Side-chain changes in a nanobody against a DUF2442 domain-containing protein

The target is a DUF2442 domain-containing protein from the Terrabacteria group: MDSRFMPEVLQAVPGDGYVIYAYFNDGTVRRYDAAKLVQKGGVFARLKERAFFTAALTVMNGTAAWDVTGTRDAAQCIDIDPFVLYESPVVPDPLERADTPGDHACTMKVDAENT

The starting nanobody, numbered sequentially like the target, is: QVQLQESGGGLVQPGGSLRLSCAASGFTFSDYSMSWVRQAPGEGREWVSYINPDGSFTYYADSVKGRFTIARDNVKNTLYLLMDSLKSDDTAVYYCARRSSPDGYLAGSGSRYVWGQGTQVTVSS

This is the structural model for those sequences.
Amino acid sequence: MDSRFMPEVLQAVPGDGYVIYAYFNDGTVRRYDAAKLVQKGGVFARLKERAFFTAALTVMNGTAAWDVTGTRDAAQCIDIDPFVLYESPVVPDPLERADTPGDHACTMKVDAENT
Amino acid sequence: QVQLQESGGGLVQPGGSLRLSCAASGFTFSDYSMSWVRQAPGEGREWVSYINPDGSFTYYADSVKGRFTIARDNVKNTLYLLMDSLKSDDTAVYYCARRSSPDGYLAGSGSRYVWGQGTQVTVSS
């Protein structure tokens, strides 16, 4: 008995800089620039490290999140309100890469537990 | 003390209209996104609508789209739900909810949403 409609992120992909792409359950892809969030410091200070920003990005709690513990602890993640992501601009799917036709596994969504 | 107080519920005939209000106090209302959620007797909670801090982005559950309107007045610290074309299956307690963080950060599953006490809406002939 789920709510009939609630924006949910099915996949989150890092882009250039502090951009992320959120793939929603309605089929849209939203481009969210997290630069302002990173600049706030505090709990977000770890996101300044590009390696952490990209490697920890995943989906938890139905939204884009950073798995700060590396253990997929849903209570300890840095997650973003899916409505905030959903109000971001709709963009073309960045995973449609014509340049690497034989590399399907590279862009394949592993599942909801993306690392 | 953070407080949300809903009002404006009542008994109305099918096809009727109601305006719900949610008075907010104890926090900077204009910094927070807000939602309306409803719960019918014996049912789980159903998300109804969402509005971002400056009101520039709104969202509705399919079951109410085109009939309900969410709005906010950041000067009066009040959230509204304008309900038109009411049906019997809109009967529920309606709650306003504040999201736990103004920057969209939910703090994982440990986020603390603030809920009001609710206001009863009953649609019957």
């Amino acid at each position: 008995m789920d709510s009939r409609f609630m924006p949910e992120v099915l996949q989150a992909v890092p882009g250039d800089g502090y951009v992320i792409y959120a793939y929603f359950n309605d089929g849209t892809v939203r481009r969210y620039d997290a630069a302002k969030l990173v600049q706030k410091g505090g709990v977000f200070a770890r996101l300044k490290e590009r390696a952490f920003f990209t490697a920890a990005l995943t989906v938890m709690n139905g939204t884009a999140a950073w798995d700060v513990t590396g253990t997929r602890d849903a209570a300890q993640c840095i997650d973003i309100d899916p409505f905030v992501l959903y109000e971001s601009p709709v963009v073309p799917d960045p995973l449609e890469r014509a340049d690497t036709p034989g590399d399907h596994a590279c862009t394949m969504k592993v599942d909801a537990e993306n690392t | 003390q953070v407080q949300l107080q809903e009002s404006g519920g009542g008994l109305v005939q099918p096809g009727g209209s109601l305006r719900l209000s949610c008075a907010a106090s104890g926090f900077t209302f204009s910094d927070y996104s807000m939602s309306w959620v409803r719960q019918a007797p014996g049912e789980g909670r159903e998300w109804v609508s969402y509005i971002n801090p400056d009101g520039s982005f709104t969202y509705y559950a399919d079951s109410v789209k085109g009939r309900f309107t969410i709005a906010r007045d950041n000067v009066k610290n009040t959230l509204y739900l304008l309900m038109d074309s009411l049906k019997s299956d809109d009967t529920a307690v309606y709650y306003c909810a504040r999201r736990s963080s103004p920057d969209g950060y939910l703090a994982g599953s440990g986020s603390r949403y603030v809920w009001g006490q609710g206001t009863q809406v009953t649609v019957s002939s």

All structures here are computed, and every binding outcome is a prediction drawn from them, not a measurement.

The first design changes S109→Y in the nanobody's CDR3, where serine only grazes target A74 and A75. Predicted affinity is about the same, so the starting nanobody remains the current lead. The tyrosine merely brushes target D79, suggesting that its ring finds little to rest on.

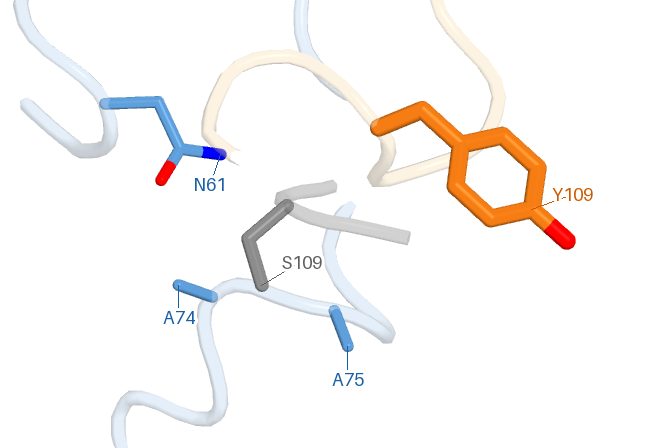
S109→Y near target N61, A74 and A75, with the old side chain gray, the new one orange and target residues blue. The close-ups each come from a single predicted structure, whose polar contacts are dashed; the text goes by what most predictions agree on, which may be fewer bonds.

Next comes R99→Y/S109→M. In CDR3, R99 forms a salt bridge with target D81, while S109 lies at the interface's edge. The predicted effect is neutral. Y99 rests against D81 and hydrogen-bonds to its backbone, which may offset the lost charge pair, and M109 hardly reaches target A75.

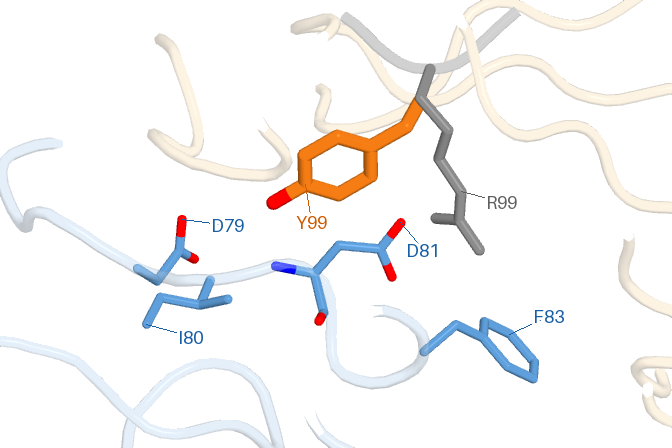
R99→Y beside target D79, I80, D81 and F83.

G104→Y replaces a CDR3 glycine that makes a main-chain hydrogen bond with target D81. Predicted binding holds steady. The bond disappears and the ring settles against target L37 and F44, apparently an even trade of polar for hydrophobic contact.

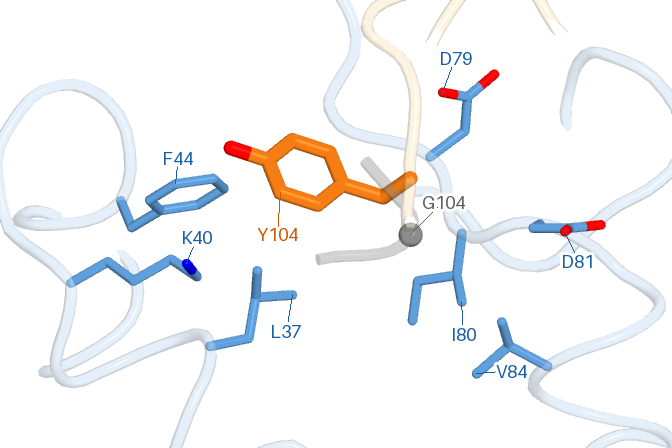
G104→Y among target L37, F44 and D81.

In F57→W/Y59→D/A107→S, two CDR2 aromatics change: F57 lies against target Y86 and E87, and Y59 against P7, F83 and Y86. CDR3's A107 skims target A75, C77 and D79. Predicted affinity scarcely moves. W57 and S107 keep the old contacts, whereas D59 loses nearly all of them. A new salt bridge from nanobody E43 to target R4 may compensate.

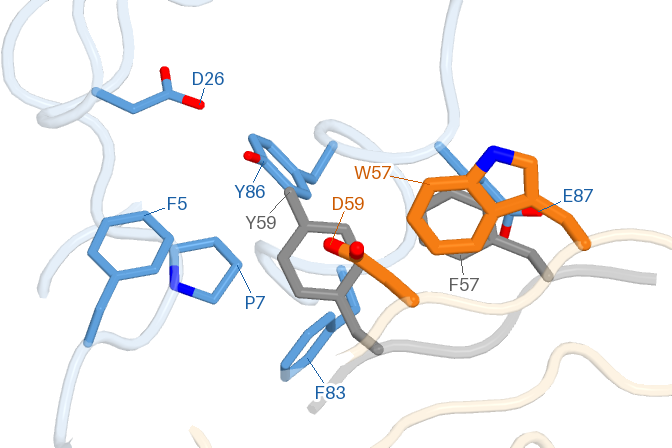
Y59→D and F57→W with target P7, F83, Y86 and E87.

Y50→M/G104→H/L106→N alters a CDR2 tyrosine resting on target F83 and two CDR3 residues bonded to the target backbone, G104 at D81 and L106 at D79. The leucine also touches target I80 and D81. The design is predicted to bind about as well as the current lead. M50 still meets F83, H104 reaches target V84, and N106 loses the leucine's packing. Both backbone bonds survive, which may explain the tolerance.

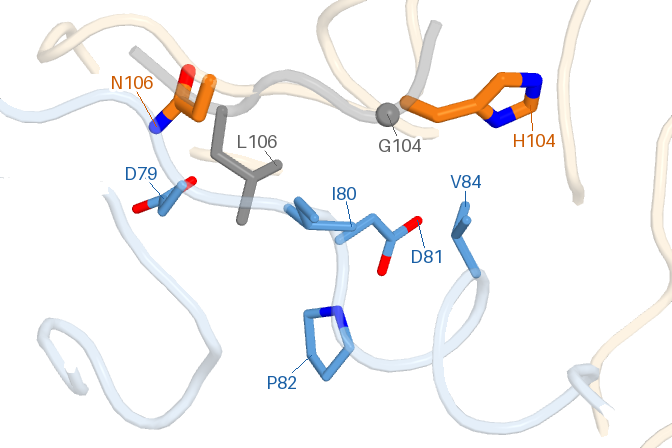
L106→N and G104→H along target D79, I80, D81 and V84.

F57→I swaps the ring that covers target Y86 and E87 for a branched aliphatic group. No real difference in binding is predicted. Isoleucine retains the E87 contact, so a nonaromatic hydrophobe seems adequate here.

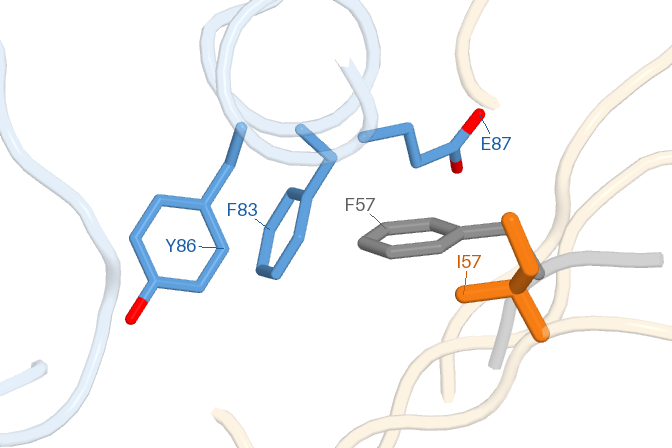
F57→I facing target F83, Y86 and E87.

G108→A adds a methyl group to a CDR3 glycine loosely adjoining target N61, A74, A75, C77 and D79. Predicted affinity stays level. Alanine lightly touches only A74 and A75, so this stretch probably has room to spare in the starting pose.

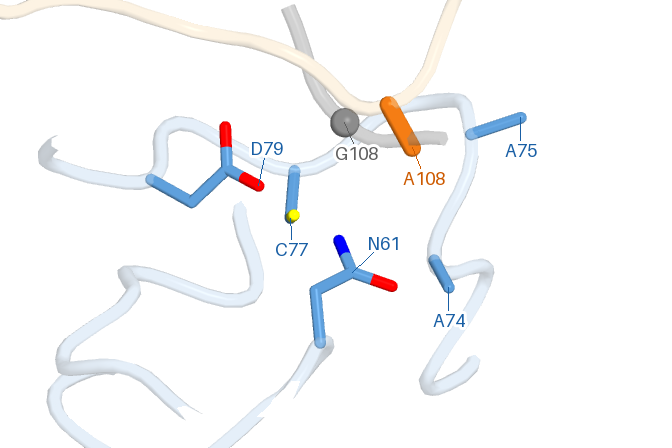
G108→A near target N61, A74, A75, C77 and D79.

Y50→L/R99→K changes both the tyrosine on target F83 and the arginine paired with target D81. The combination is predicted to diminish binding. The nanobody cannot be placed reliably, leaving no contacts to interpret. Leucine stays hydrophobic and lysine stays positive, so shape or reach may matter at one or both sites.

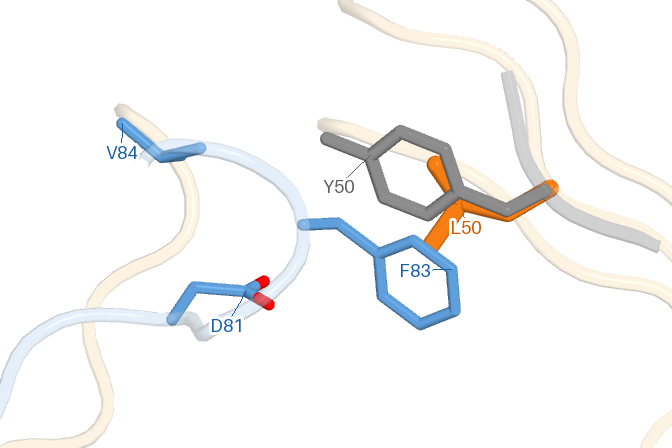
Y50→L, laid onto the earlier design's pose, with target D81, F83 and V84.

Y50→L/Y59→V/S109→F replaces both tyrosines touching target F83, of which Y59 also meets P7 and Y86, along with the peripheral serine. Predicted affinity is far lower, and the modeled pose is uncertain. Shrinking both rings plausibly removes too much cover from F83, although no single change can be blamed.

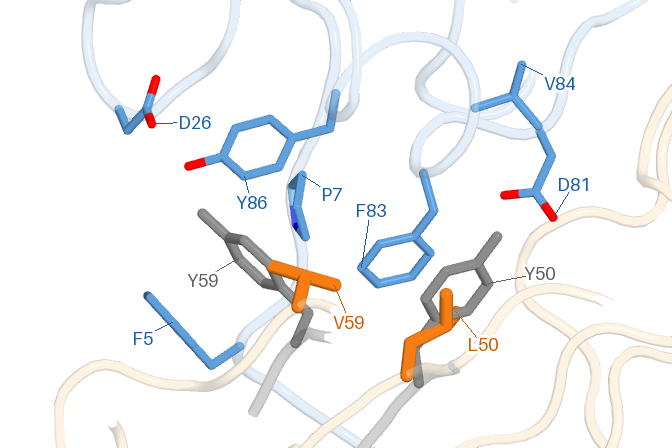
Y59→V and Y50→L around target P7, F83 and Y86.

Y59→L/S109→M again changes the tyrosine over target P7, F83 and Y86 and the serine near target A74 and A75. This design is predicted to bind more tightly and becomes the current lead. L59 keeps the tyrosine's partners, and M109 reaches target N61. Nanobody S100 and D103 gain hydrogen bonds to target D81 and Y32, but these also appeared with the neutral F57→I. Added methionine contact may help, though the two changes are not separated here.

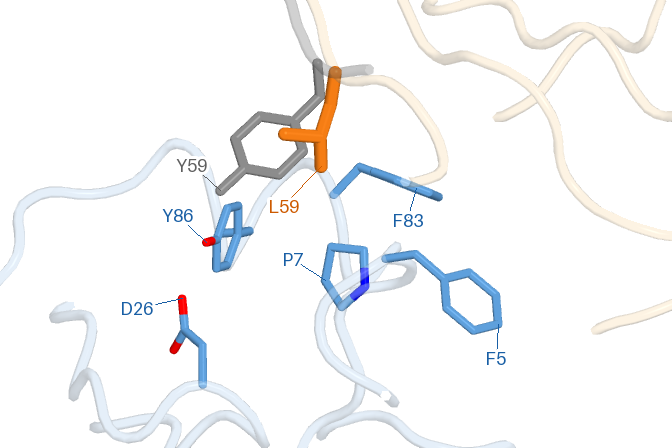
Y59→L against target P7, F83 and Y86.

F57→R puts a positive charge where the current lead's phenylalanine leans on target E87. The predicted effect is strongly negative, and no dependable pose emerges. Since isoleucine and tryptophan were tolerated earlier, the site probably needs nonpolar bulk. A nearby glutamate does not guarantee a useful salt bridge.

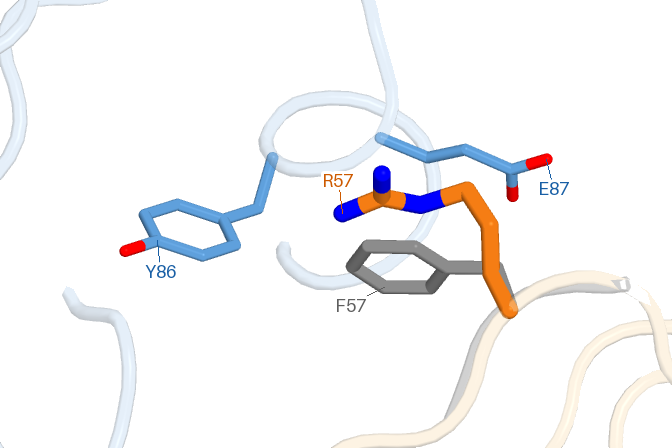
F57→R, laid onto the earlier design's pose, beside target Y86 and E87.

S33→T/G104→N/G108→A involves a CDR1 serine grazing target D81 and two glycines whose backbones bond to target D81 and D79, respectively. Predicted affinity is lower. The pose shifts: T33 hydrogen-bonds to D81 and A108 to D79, but N104 loses its backbone bond, and nanobody R99 moves its salt bridge from D81 to D79. Disruption around D81 is a possible cause.

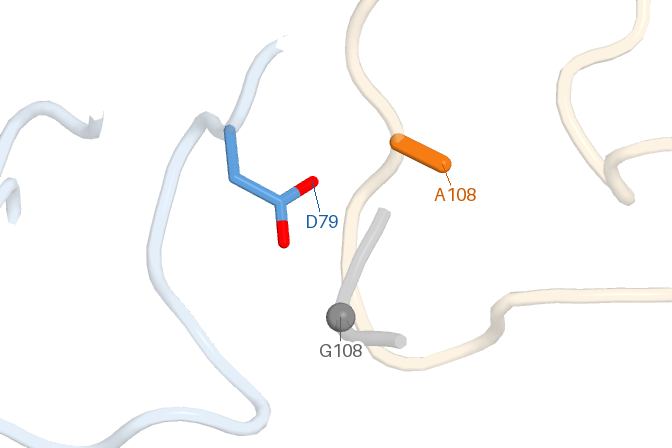
G108→A near target D79, with the old binder laid onto the new pose.

R99→L/D103→S removes two CDR3 charges. R99 pairs with target D81 and touches F83, while D103 pairs with target K40 and contacts L37 and Y32. The design is predicted to bind more weakly. L99 keeps only F83, and S103 just skims Y32 and K40. Losing both salt bridges probably contributes, though their shares are unknown.

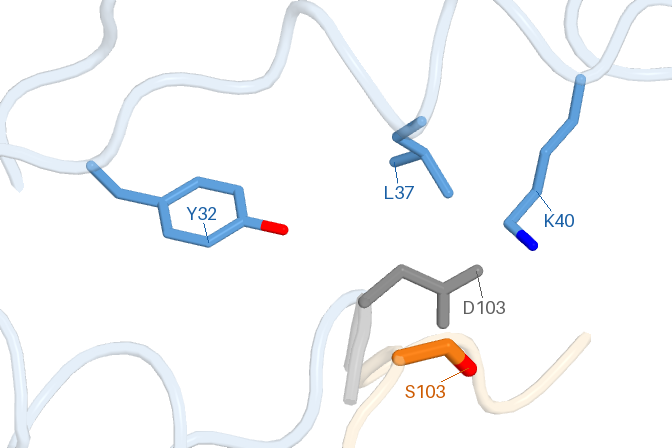
D103→S with target Y32, L37 and K40.

L59→Y/Y105→L/L106→Y spans two loops. L59 sits on target P7, F83 and Y86, and CDR3's Y105 on target V43, F44 and I78. L106 runs along target D79 to D81, bonded to the D79 backbone. Together the changes are predicted to boost binding, and all three pass into the current lead. The pose shifts, with Y59 adding target F5, L105 moving to target L37, K40 and I80, and Y106 keeping the backbone bond. Nanobody Y50 also gains a hydrogen bond to target E87. The benefit may come from this overall reseating.

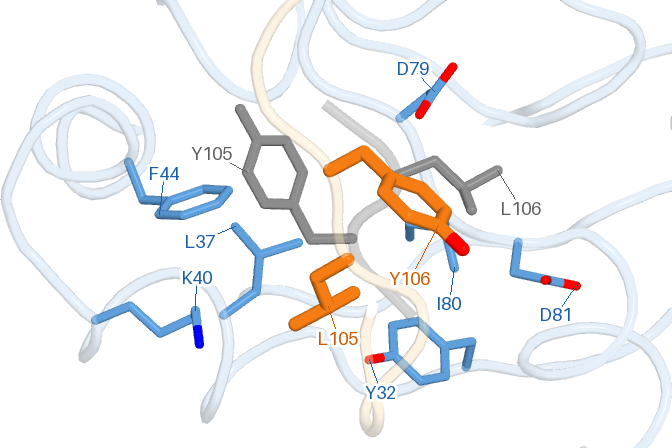
Y105→L and L106→Y among target L37, K40, D79, I80 and D81.

F57→S puts a small polar residue in place of the ring lying on target Y86 and E87. Predicted affinity is much lower, with no trustworthy placement of the nanobody. This single change supports the inference that position 57 needs a sizable hydrophobic group.

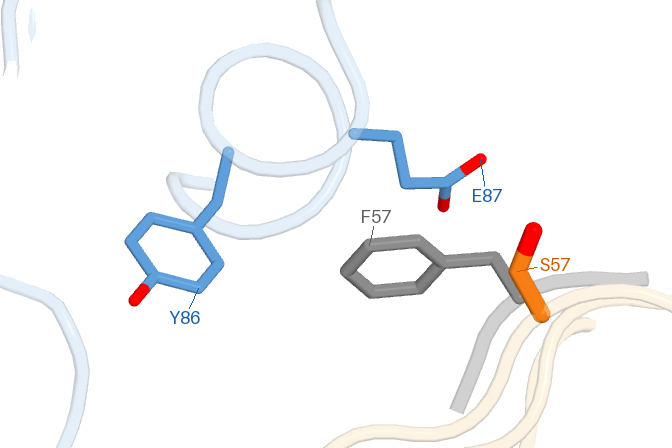
F57→S, laid onto the earlier design's pose, near target Y86 and E87.

Y50→V/G108→S alters the tyrosine that now touches target F83 and bonds to E87, and the glycine now bonded to the backbone of target C77. The pair is predicted to diminish binding sharply. The pose is unresolved, but valine cannot supply tyrosine's reach or hydroxyl, and serine might crowd the backbone pairing.

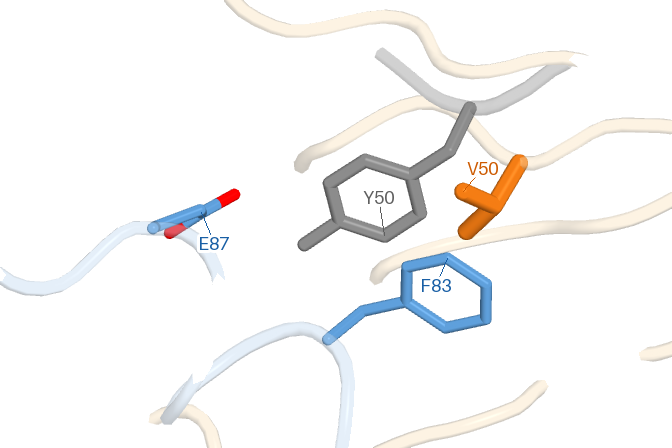
Y50→V beside target F83 and E87.

L105→Y enlarges the residue nestled against target L37, K40 and I80. The design is predicted to bind far more tightly and takes over as the current lead. Tyrosine keeps those contacts, adds target F44 and hydrogen-bonds to target Y32. Here the gain belongs to one change, probably because the ring fills the hydrophobic site while its hydroxyl finds a polar partner.

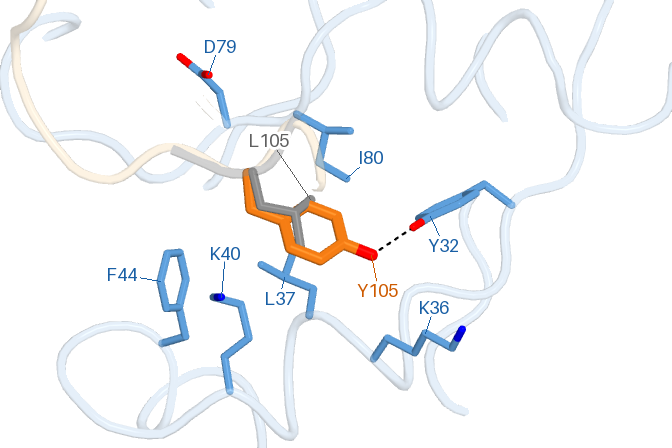
L105→Y among target Y32, L37, K40, F44 and I80.

A107→S/G108→Y/M109→S rewrites a stretch of CDR3 in which A107 touches target F44, while G108 and M109 form main-chain bonds with target C77 and A75. The predicted effect is large and negative. Y108 contacts target V43, V68, Q76 and C77, but both bonds vanish and the serines make only glancing contact. The bulky ring may pry the loop away.

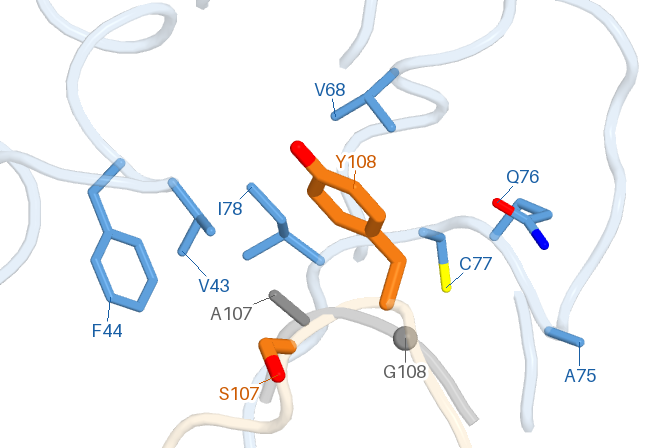
G108→Y and A107→S near target V43, F44, V68, Q76 and C77.

S33→N/Y50→R/Y59→L changes a serine just within reach of target E87, the tyrosine on target F83 and E87, and the tyrosine on target P7, F83 and Y86. Much weaker binding is predicted, and the complex has no reliable geometry. Because L59 was accommodated earlier, arginine at position 50 is a likelier cause, although N33 cannot be excluded.

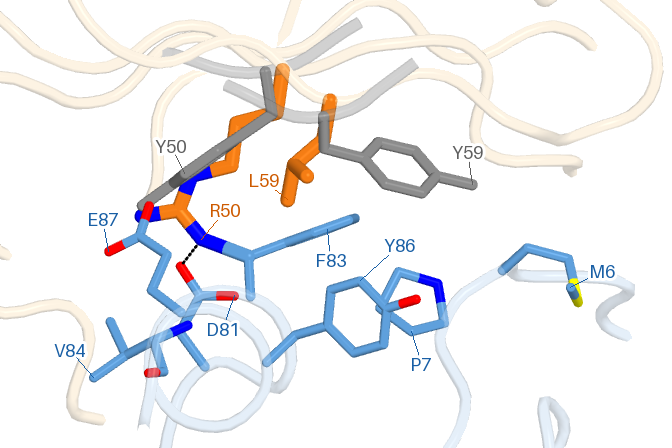
Y59→L and Y50→R with target P7, F83, Y86 and E87.

The best design overall is the one produced by L105→Y: QVQLQESGGGLVQPGGSLRLSCAASGFTFSDYSMSWVRQAPGEGREWVSYINPDGSFTYYADSVKGRFTIARDNVKNTLYLLMDSLKSDDTAVYYCARRSSPDGYYAGMGSRYVWGQGTQVTVSS

Its predicted affinity is far higher than the starting nanobody's, and its interface is modeled with confidence. Positions 59 and 105 have returned to tyrosine, so the net difference is just L106→Y/S109→M.

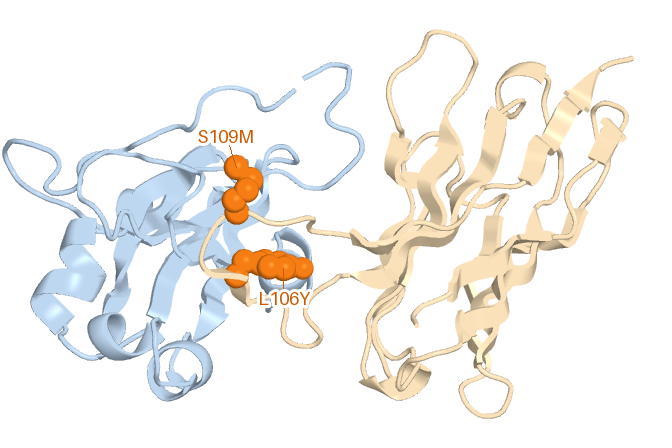
The final complex, with the target pale blue, the nanobody pale orange and side chains differing from the start as orange spheres.

Against this target, the predictions favor a CDR3 that pairs backbone to backbone, with nanobody G104, Y106, G108 and M109 bonding to target D81, D79, C77 and A75. The clearest side-chain preference in that loop is tyrosine over leucine at 105, in the site lined by target Y32, L37, K40, F44 and I80. Tyrosine at 106 and methionine at 109 are favored together, though neither is tested alone. Complementary charges surround them, with nanobody R99, D103 and R112 meeting target D81, K40 and D79.

The predictions also favor hydrophobic cover over target M6, P7, F83 and Y86, supplied by nanobody W47, Y50, F57 and Y59, with Y50 and N52 hydrogen-bonding to target E87. Position 57 calls for nonpolar bulk, whereas 59 is more forgiving. They disfavor arginine or serine at 57 and, on the evidence of combined changes only, leucine, valine or arginine at 50, removing the charges at 99 and 103 together, and a bulky residue at 108 flanked by serines.